The surface this nanobody covers on the Runt domain of human Runt-related transcription factor 3 takes in a largely nonpolar N-terminal helix, a strand carrying an arginine, and neighbouring loops dotted with acidic residues.

Target sequence: SMVDVLADHAGELVRTDSPNFLCSVLPSHWRCNKTLPVAFKVVALGDVPDGTVVTVMAGNDENYSAELRNASAVMKNQVARFNDLRFVGRSGRGKSFTLTITVFTNPTQVATYHRAIKVTVDGPREPRR

Starting nanobody sequence: DVQLVESGGGLVQPGGSLRLSCAASGFTSNIIIMGWFRQAPGKEREFIGAIILGGGKLFYAVSVKGRFTISRDNSKNTLYLQMNSLRPEDTAVYYCAARVIDEETNRLQAYWGQGTLVTVSS

Modelled complex:
């Protein structure tokens, strides 16, 4: 909810390319098909009715539409919280996904989170394994 | 590099009114949400209300709806809280809060004022 955003209880948030939407910071590098460390959220700064569906697509020039799990959520009190969003498809060597967030108002609204997350089989590499 | 300073707190009788101010200074162009919280001794910080600066949308806690009004002066980067029909249970330190975009990281950062005391008592 907006209460959580103002109180800094919604986790770290970033600006999307749309002035109307913020979203959760994703880890820069993640293991494919692994639960994220915090739930992905989309925050609407403009008025979005409760019940509005929000979806995420991930892609780049190597993988146009990556397989995701749990890539939809419902807006409630200006926040859509994704339950266990996972990145199954890999982003490609040295590359990150761009996320496309689609908010199903009429007309439909779209926000983009560029270079959001690199997804690989092994995940991030520890210094000195 | 955003500073928030509250003022206007004091002692007031039940049923009275006070107007709190929150002056924002520093790098204020990137503030996107401002609002008010309060904290009574021994209690958790309680949300009062907020305004989204881009469209002026307002949010209020049920406990203050109809009695408290948030407004702002765009030219002075000042947020106000008009408190009417004050009750002893409104006694608390009132905090201004802002959420601000950091241009270097694109992340939303939280800033808090130091608070202003409101005492509602005979």
């Amino acid at each position: 909810s907006m209460v959580d955003v103002l109180a800094d209880h919604a986790g770290e948030l970033v600006r999307t390319d749309s002035p109307n939407f913020l979203c959760s910071v994703l880890p820069s590098h993640w293991r494919c098909n692994k639960t994220l460390p915090v739930a992905f959220k989309v925050v609407a700064l403009g008025d979005v009715p409760d019940g509005t569906v929000v979806t995420v697509m991930a892609g780049n020039d190597e993988n146009y539409s990556a397989e995701l799990r749990n890539a939809s959520a419902v807006m409630k009190n200006q926040v859509a919280r994704f339950n266990d969003l996972r990145f199954v498809g890999r982003s490609g060597r040295g590359k990150s996904f761009t996320l496309t967030i689609t908010v199903f108002t009429n007309p439909t609204q779209v926000a983009t989170y560029h270079r959001a997350i690199k997804v690989t089989v092994d995940g991030p590499r520890e210094p000195r394994r | 590099d955003v500073q928030l300073v509250e003022s206007g707190g004091g002692l007031v009788q039940p049923g009275g009114s006070l107007r709190l101010s929150c002056a924002a200074s520093g790098f204020t162009s990137n503030i996107i949400i401002m609002g008010w919280f309060r904290q009574a001794p021994g209690k958790e910080r309680e949300f009062i209300g907020a305004i989204i600066l881009g469209g002026g949308k307002l949010f209020y806690a049920v406990s203050v709806k109809g009695r408290f009004t948030i407004s702002r002066d765009n030219s002075k980067n000042t947020l106000y809280l008009q408190m009417n029909s004050l009750r002893p249970e409104d006694t608390a330190v009132y905090y201004c809060a802002a959420r601000v975009i950091d241009e270097e990281t694109n992340r939303l950062q939280a800033y808090w004022g130091q608070g202003t005391l409101v005492t509602v008592s005979s």

All structures and binding effects described here are computed, and none has been measured. Target residues are marked as such, and all others belong to the nanobody. Each mutant is made from, and compared with, the working design, meaning the best so far.

Q: Ile52 in CDR2 rests against target Met2 and Leu45. What does I52E do to binding?

A: It impairs predicted binding. Glu52 keeps target Leu45 but loses target Met2, so in this setting a charge may be a poor trade for nonpolar contact.

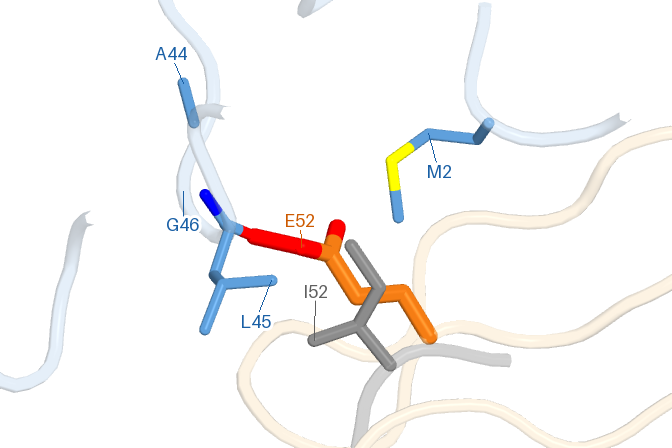
I52E is shown near target Met2 and Leu45, with the old side chain gray, the new one orange and target residues blue. Here and below, any dashes link polar atoms that lie close in one sampled model; some don't hold up in repeat predictions, and the text doesn't count them.

Q: Ile33 touches target Leu6, Lys57 pairs with target Asp47, and Leu108 lies against target Leu13 and Leu22. Would I regret ordering I33L, K57N and L108F together?

A: Probably; predicted binding gets far worse. No reliable complex emerges, so the cause cannot be traced.

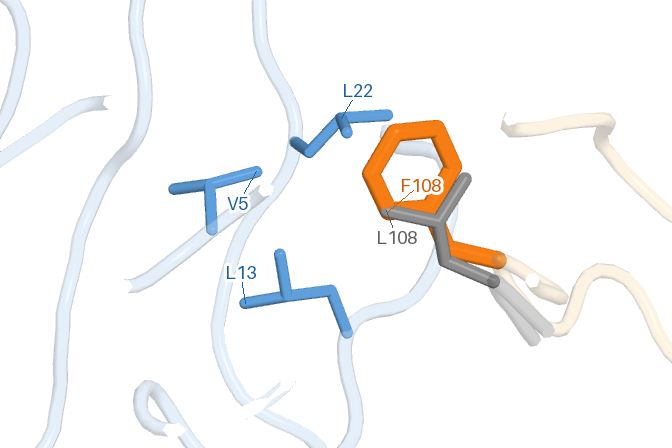
L108F is shown with target Val5, Leu13 and Leu22.

Q: Gly55 has no lasting contact, Asn106 hydrogen-bonds to target Arg15, and Ala110 touches target Asp8. G55N, N106D and A110P: gain, loss or wash?

A: A predicted gain, and all three enter the working design. Asn55 hydrogen-bonds to target Asp47 and the backbone of target Leu45 and Gly46. Asp106 forms a salt bridge with target Arg15, while Pro110 makes no stable contact. The new polar contacts may help, but no substitution can be credited alone.

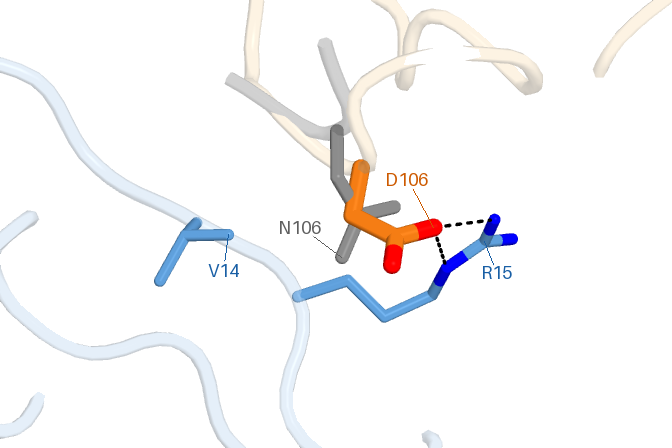
N106D is shown with target Val14 and Arg15.

Q: Phe59 touches target Met2, Leu6, Asn77 and Gln78, Arg107 pairs with target Glu12, and Leu108 meets target Leu13 and Leu22. Is a mutant with F59H, R107K and L108W likely to gain or lose affinity?

A: It is predicted to lose heavily, with no dependable binding mode. Tryptophan may be too bulky at 108, though the other substitutions could contribute.

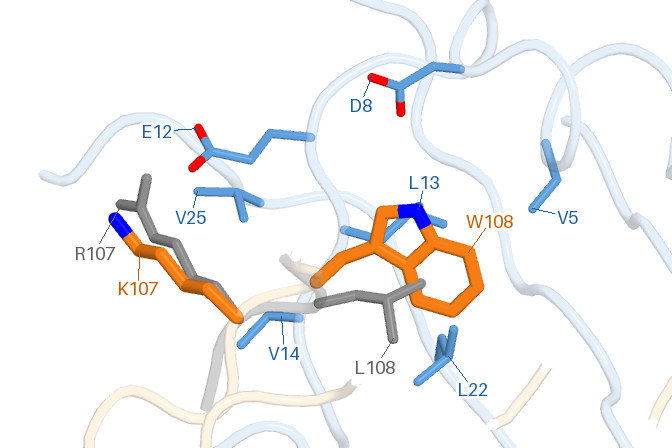
L108W and R107K are shown with target Glu12, Leu13, Leu22 and Val25.

Q: Ile52 now touches target Met2, Leu45 and Gln78. Is the effect of I52E on affinity positive, negative or null here?

A: Negative, as modelled. Glu52 retains only target Met2, and Asn55 loses its hydrogen bonds to the target backbone, suggesting a looser hold on that loop.

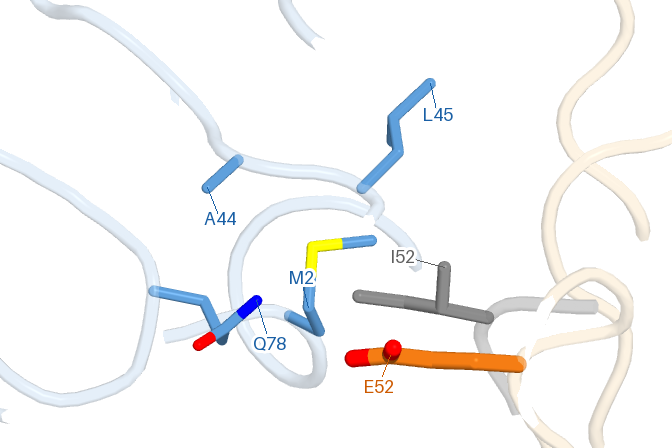
I52E is shown with target Met2, Leu45 and Gln78.

Q: Ile52 has those same partners, and Glu104 has no regular one. What do I52E and E104R together do to binding?

A: They are predicted to impair it. Arg104 finds no partner either, while Glu52 touches target Met2 and sits near target Asp47, where like charges may repel.

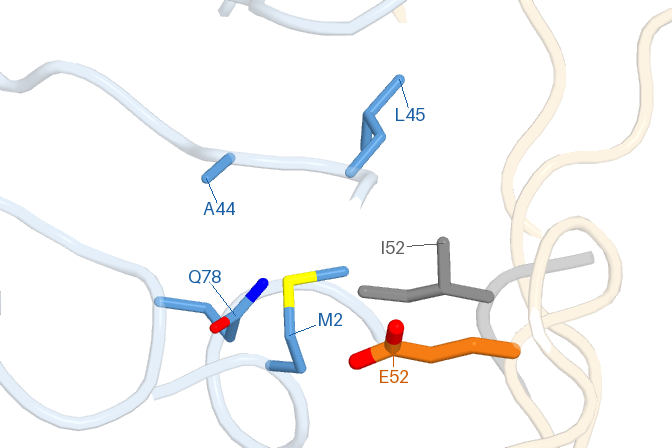
I52E is shown with target Met2, Ala44, Leu45 and Gln78.

Q: Ile33 touches target Leu6, Asp102 grazes target Arg15, and Arg107 meets target Glu12 and Val25. Would I regret ordering I33D, D102Q and R107I?

A: Probably; expected binding is far worse, and the nanobody cannot be placed reliably. A charge facing the helix and the removal of a salt bridge are both plausible costs.

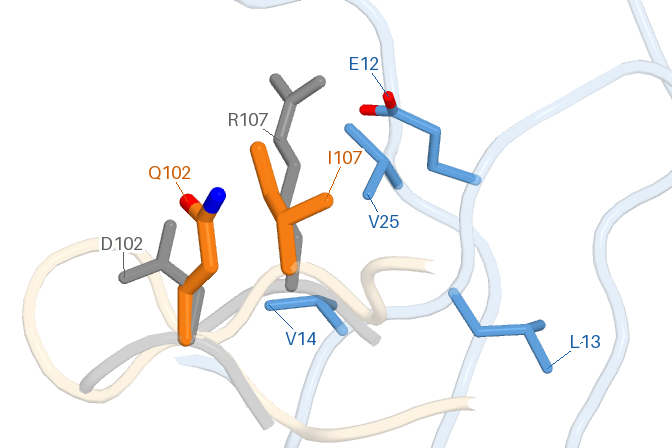
R107I and D102Q are shown with target Glu12 and Val25.

Q: Asn55 hydrogen-bonds to target Leu45, Gly46 and Asp47, and Asp106 pairs with target Arg15. N55S with D106N: gain, loss or wash?

A: A predicted wash, so neither is kept. Ser55 bonds to the backbone of target Leu45, Asn106 hydrogen-bonds to target Arg15, and Lys57 regains its salt bridge with target Asp47. These contacts may offset those lost.

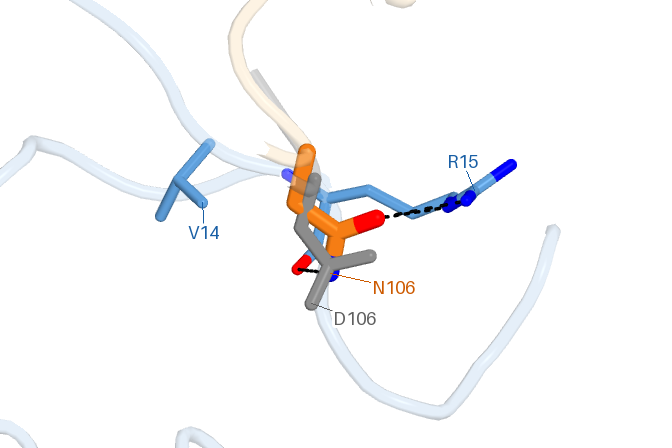
D106N is shown with target Val14 and Arg15.

Q: Gly54 only brushes target Leu45, while Asp106 pairs with target Arg15. Is G54L with D106N likely to gain or lose affinity?

A: Likely neither; computed affinity holds and the working design stays. Leu54 reaches target Pro19 and Asn20, and Asn106 holds target Arg15. Ile32 loses target Leu45, however, perhaps cancelling the added packing.

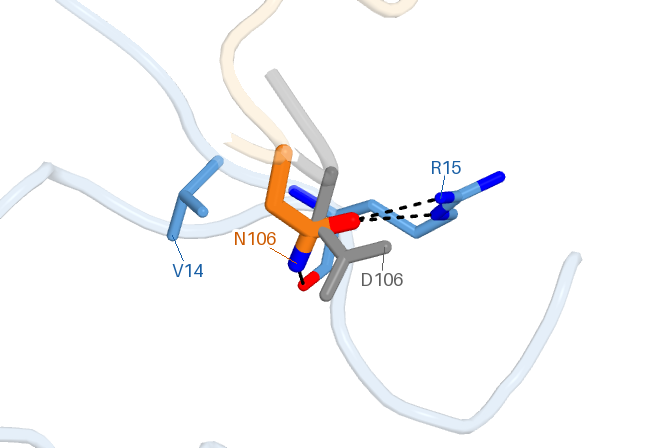
D106N is shown beside target Val14 and Arg15.

Q: Ile32 touches target Leu45, Asn55 bonds to the same loop, and Ile101 lies against target Arg15. Is the effect of I32Y, N55L and I101H positive, negative or null?

A: Strongly negative in the prediction. Tyr32 and His101 both contact target Arg15, but Leu55 lacks the loop hydrogen bonds. The nanobody also shifts and Phe47 leaves target Val3 and Leu6, which may outweigh the new contacts.

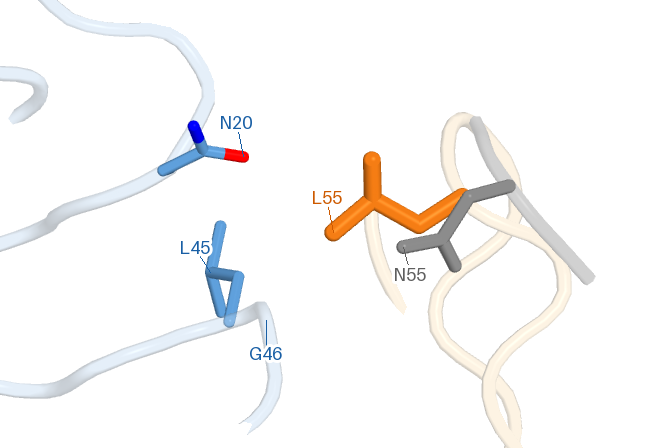
N55L is shown with target Asn20, Leu45 and Gly46, the old binder overlaid on the new pose.

Q: Ile33 and Phe59 touch the target helix, and Leu108 meets target Leu13 and Leu22. What do I33E, F59Y and L108F do to binding?

A: They greatly impair predicted binding, leaving no trustworthy structure. Charge at 33 and bulk at 108 are again suspects, but neither is tested alone.

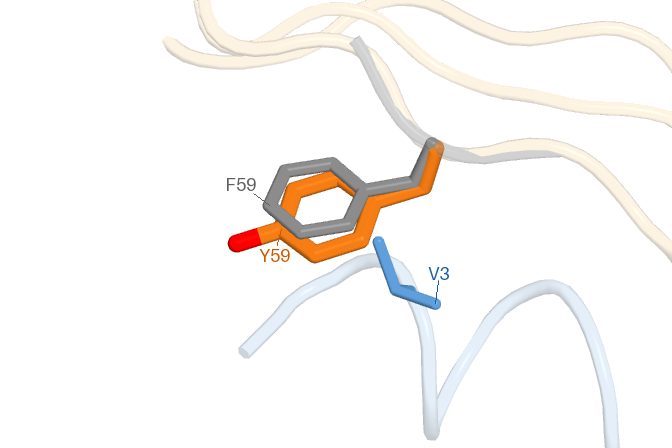
F59Y is shown with target Val3, the old binder overlaid on the new pose.

Q: Asn55 bonds to the target's Leu45 loop, Ile101 touches target Arg15, and Arg107 pairs with target Glu12. Would I regret ordering N55L, I101Y and R107Y?

A: Probably; modelled binding is far worse. Leu55 touches target Gly46, Tyr101 target Arg15, and Tyr107 target Glu12, Val14 and Val25. This packing apparently cannot replace the lost hydrogen bonds at 55 and salt bridges at 103 and 107.

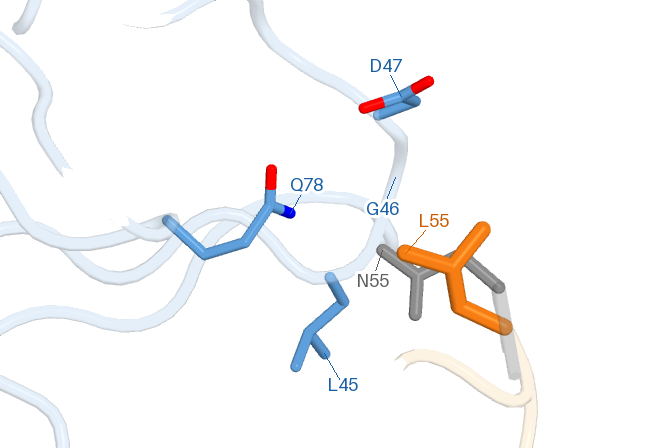
N55L is shown with target Leu45, Gly46 and Asp47.

Q: Ile52 touches target Met2, Leu45 and Gln78, while Leu53 has no lasting contact. I52E with L53W: gain, loss or wash?

A: A predicted gain, and both join the working design. Glu52 touches target Met2 and hydrogen-bonds to target Gln78 and the backbone of target Gly46. Since I52E alone fares worse in the same background, L53W appears to make the difference. Trp53 has no stable target contact, so its effect may be indirect, perhaps through the shape of CDR2.

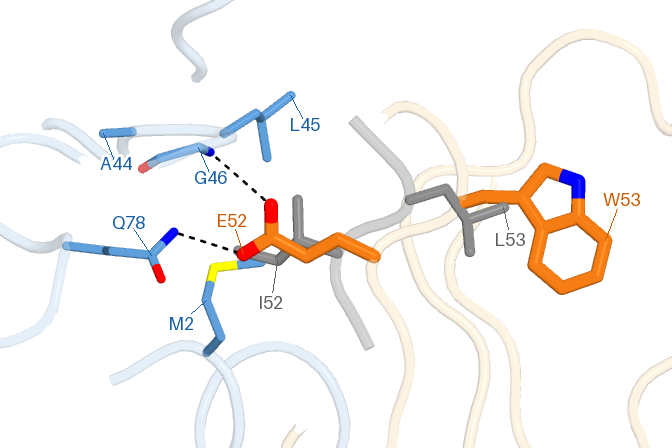
I52E and L53W are shown with target Met2, Gly46 and Gln78.

Q: Glu52 bonds to target Gly46 and Gln78, Ile101 touches target Arg15, and Glu104 lacks a partner. Is a mutant with E52R, I101F and E104R likely to gain or lose affinity?

A: A large loss is predicted. With no credible complex, there are no contacts to explain it.

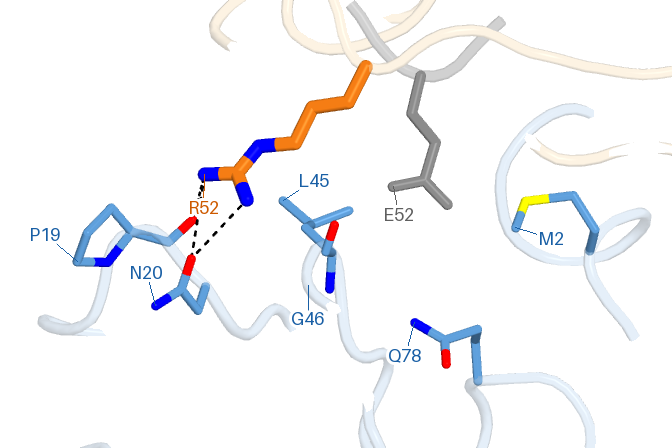
E52R is shown with target Met2, Leu45, Gly46 and Gln78.

Q: Glu52 contacts target Met2, Gly46 and Gln78. Is the effect of E52Q on affinity positive, negative or null?

A: Slightly positive, as computed, and it is carried forward. Gln52 keeps target Met2 and hydrogen-bonds to the backbone of target Leu45. A neutral amide may suit this acidic loop a little better than a carboxylate does.

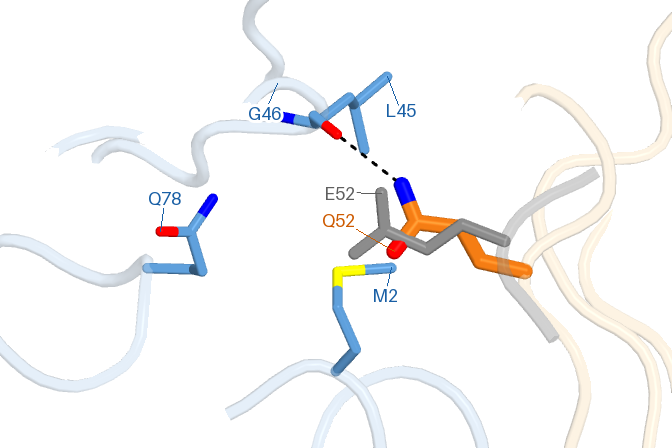
E52Q is shown with target Met2, Leu45, Gly46 and Gln78.

Q: Gln52 meets target Met2 and Leu45, and Asp106 pairs with target Arg15. What do Q52I and D106N do to binding?

A: They impair predicted binding. Ile52 touches target Met2 without the loop hydrogen bond, and Asn106 holds target Arg15 without a salt bridge. Earlier mutants tolerate D106N, which points tentatively to position 52.

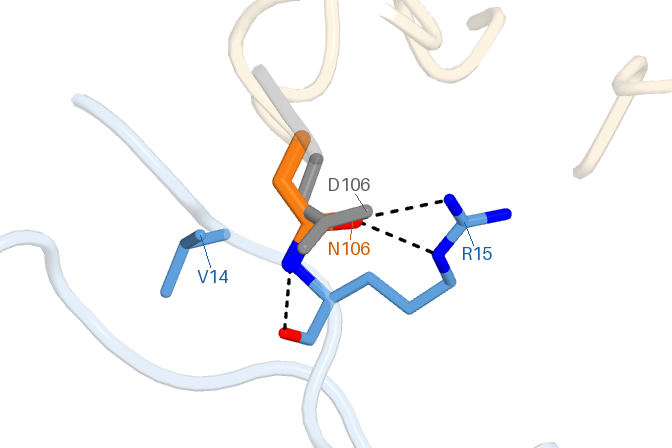
D106N is shown near target Val14 and Arg15.

Q: Ile32 rests on target Leu45, and Asp106 pairs with target Arg15. Would I regret ordering I32K with D106Y?

A: Probably; predicted binding is far worse. Lys32 still touches target Leu45, but Tyr106 keeps only its backbone hydrogen bond to target Arg15. Losing that side-chain grip and placing a charge beside a leucine may both hurt.

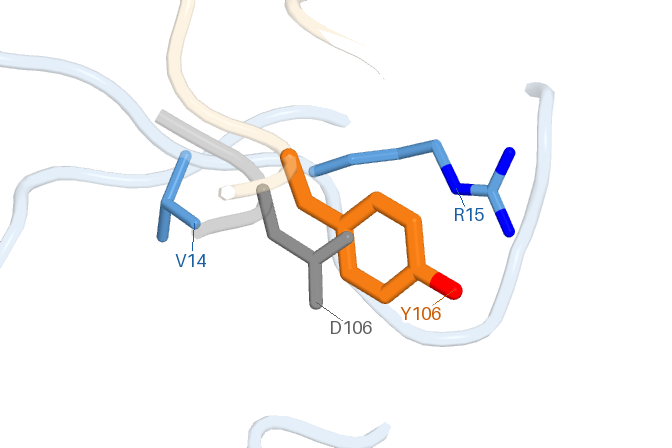
D106Y is shown with target Val14 and Arg15.

The best design overall carries I52Q, L53W, G55N, N106D and A110P. It is predicted to bind far better than the start, with a confidently modelled interface.

Final sequence: DVQLVESGGGLVQPGGSLRLSCAASGFTSNIIIMGWFRQAPGKEREFIGAIQWGNGKLFYAVSVKGRFTISRDNSKNTLYLQMNSLRPEDTAVYYCAARVIDEETDRLQPYWGQGTLVTVSS

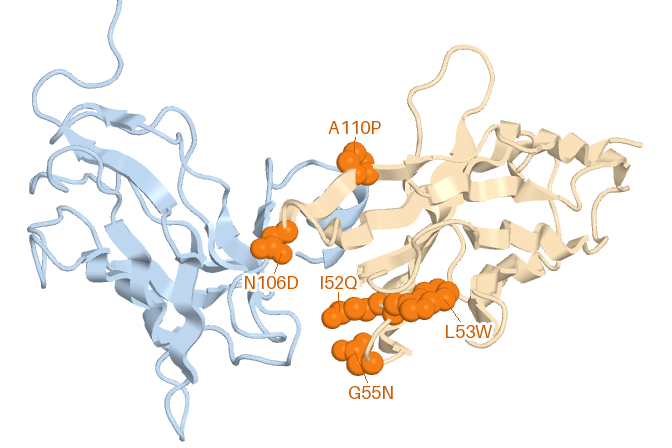
The final complex is shown with the target pale blue, the binder pale orange and side chains that differ from the start as orange spheres.

The predictions favor a nonpolar face against the target helix, supplied by Ile33, Phe37, Phe47, Phe59 and Ala97, with Ile32 on target Leu45. In CDR3 they favor complementary charges: Arg99 for target Asp8, Arg107 for target Glu12, and Glu103 and Asp106 for target Arg15, which Ile101 also touches. Asparagine can serve at 106 in some backgrounds, and the backbones of 106 and 108 hydrogen-bond to the target strand. In CDR2 they favor glutamine at 52 alongside tryptophan at 53, and a small polar side chain at 55.

They disfavor glutamate at 52 without Trp53. Acids at 33, aromatics at 101, 106 or 108, leucine at 55, and replacements for Ile32, Phe59 or Arg107 also look worth avoiding, although that evidence comes only from mutants with several substitutions.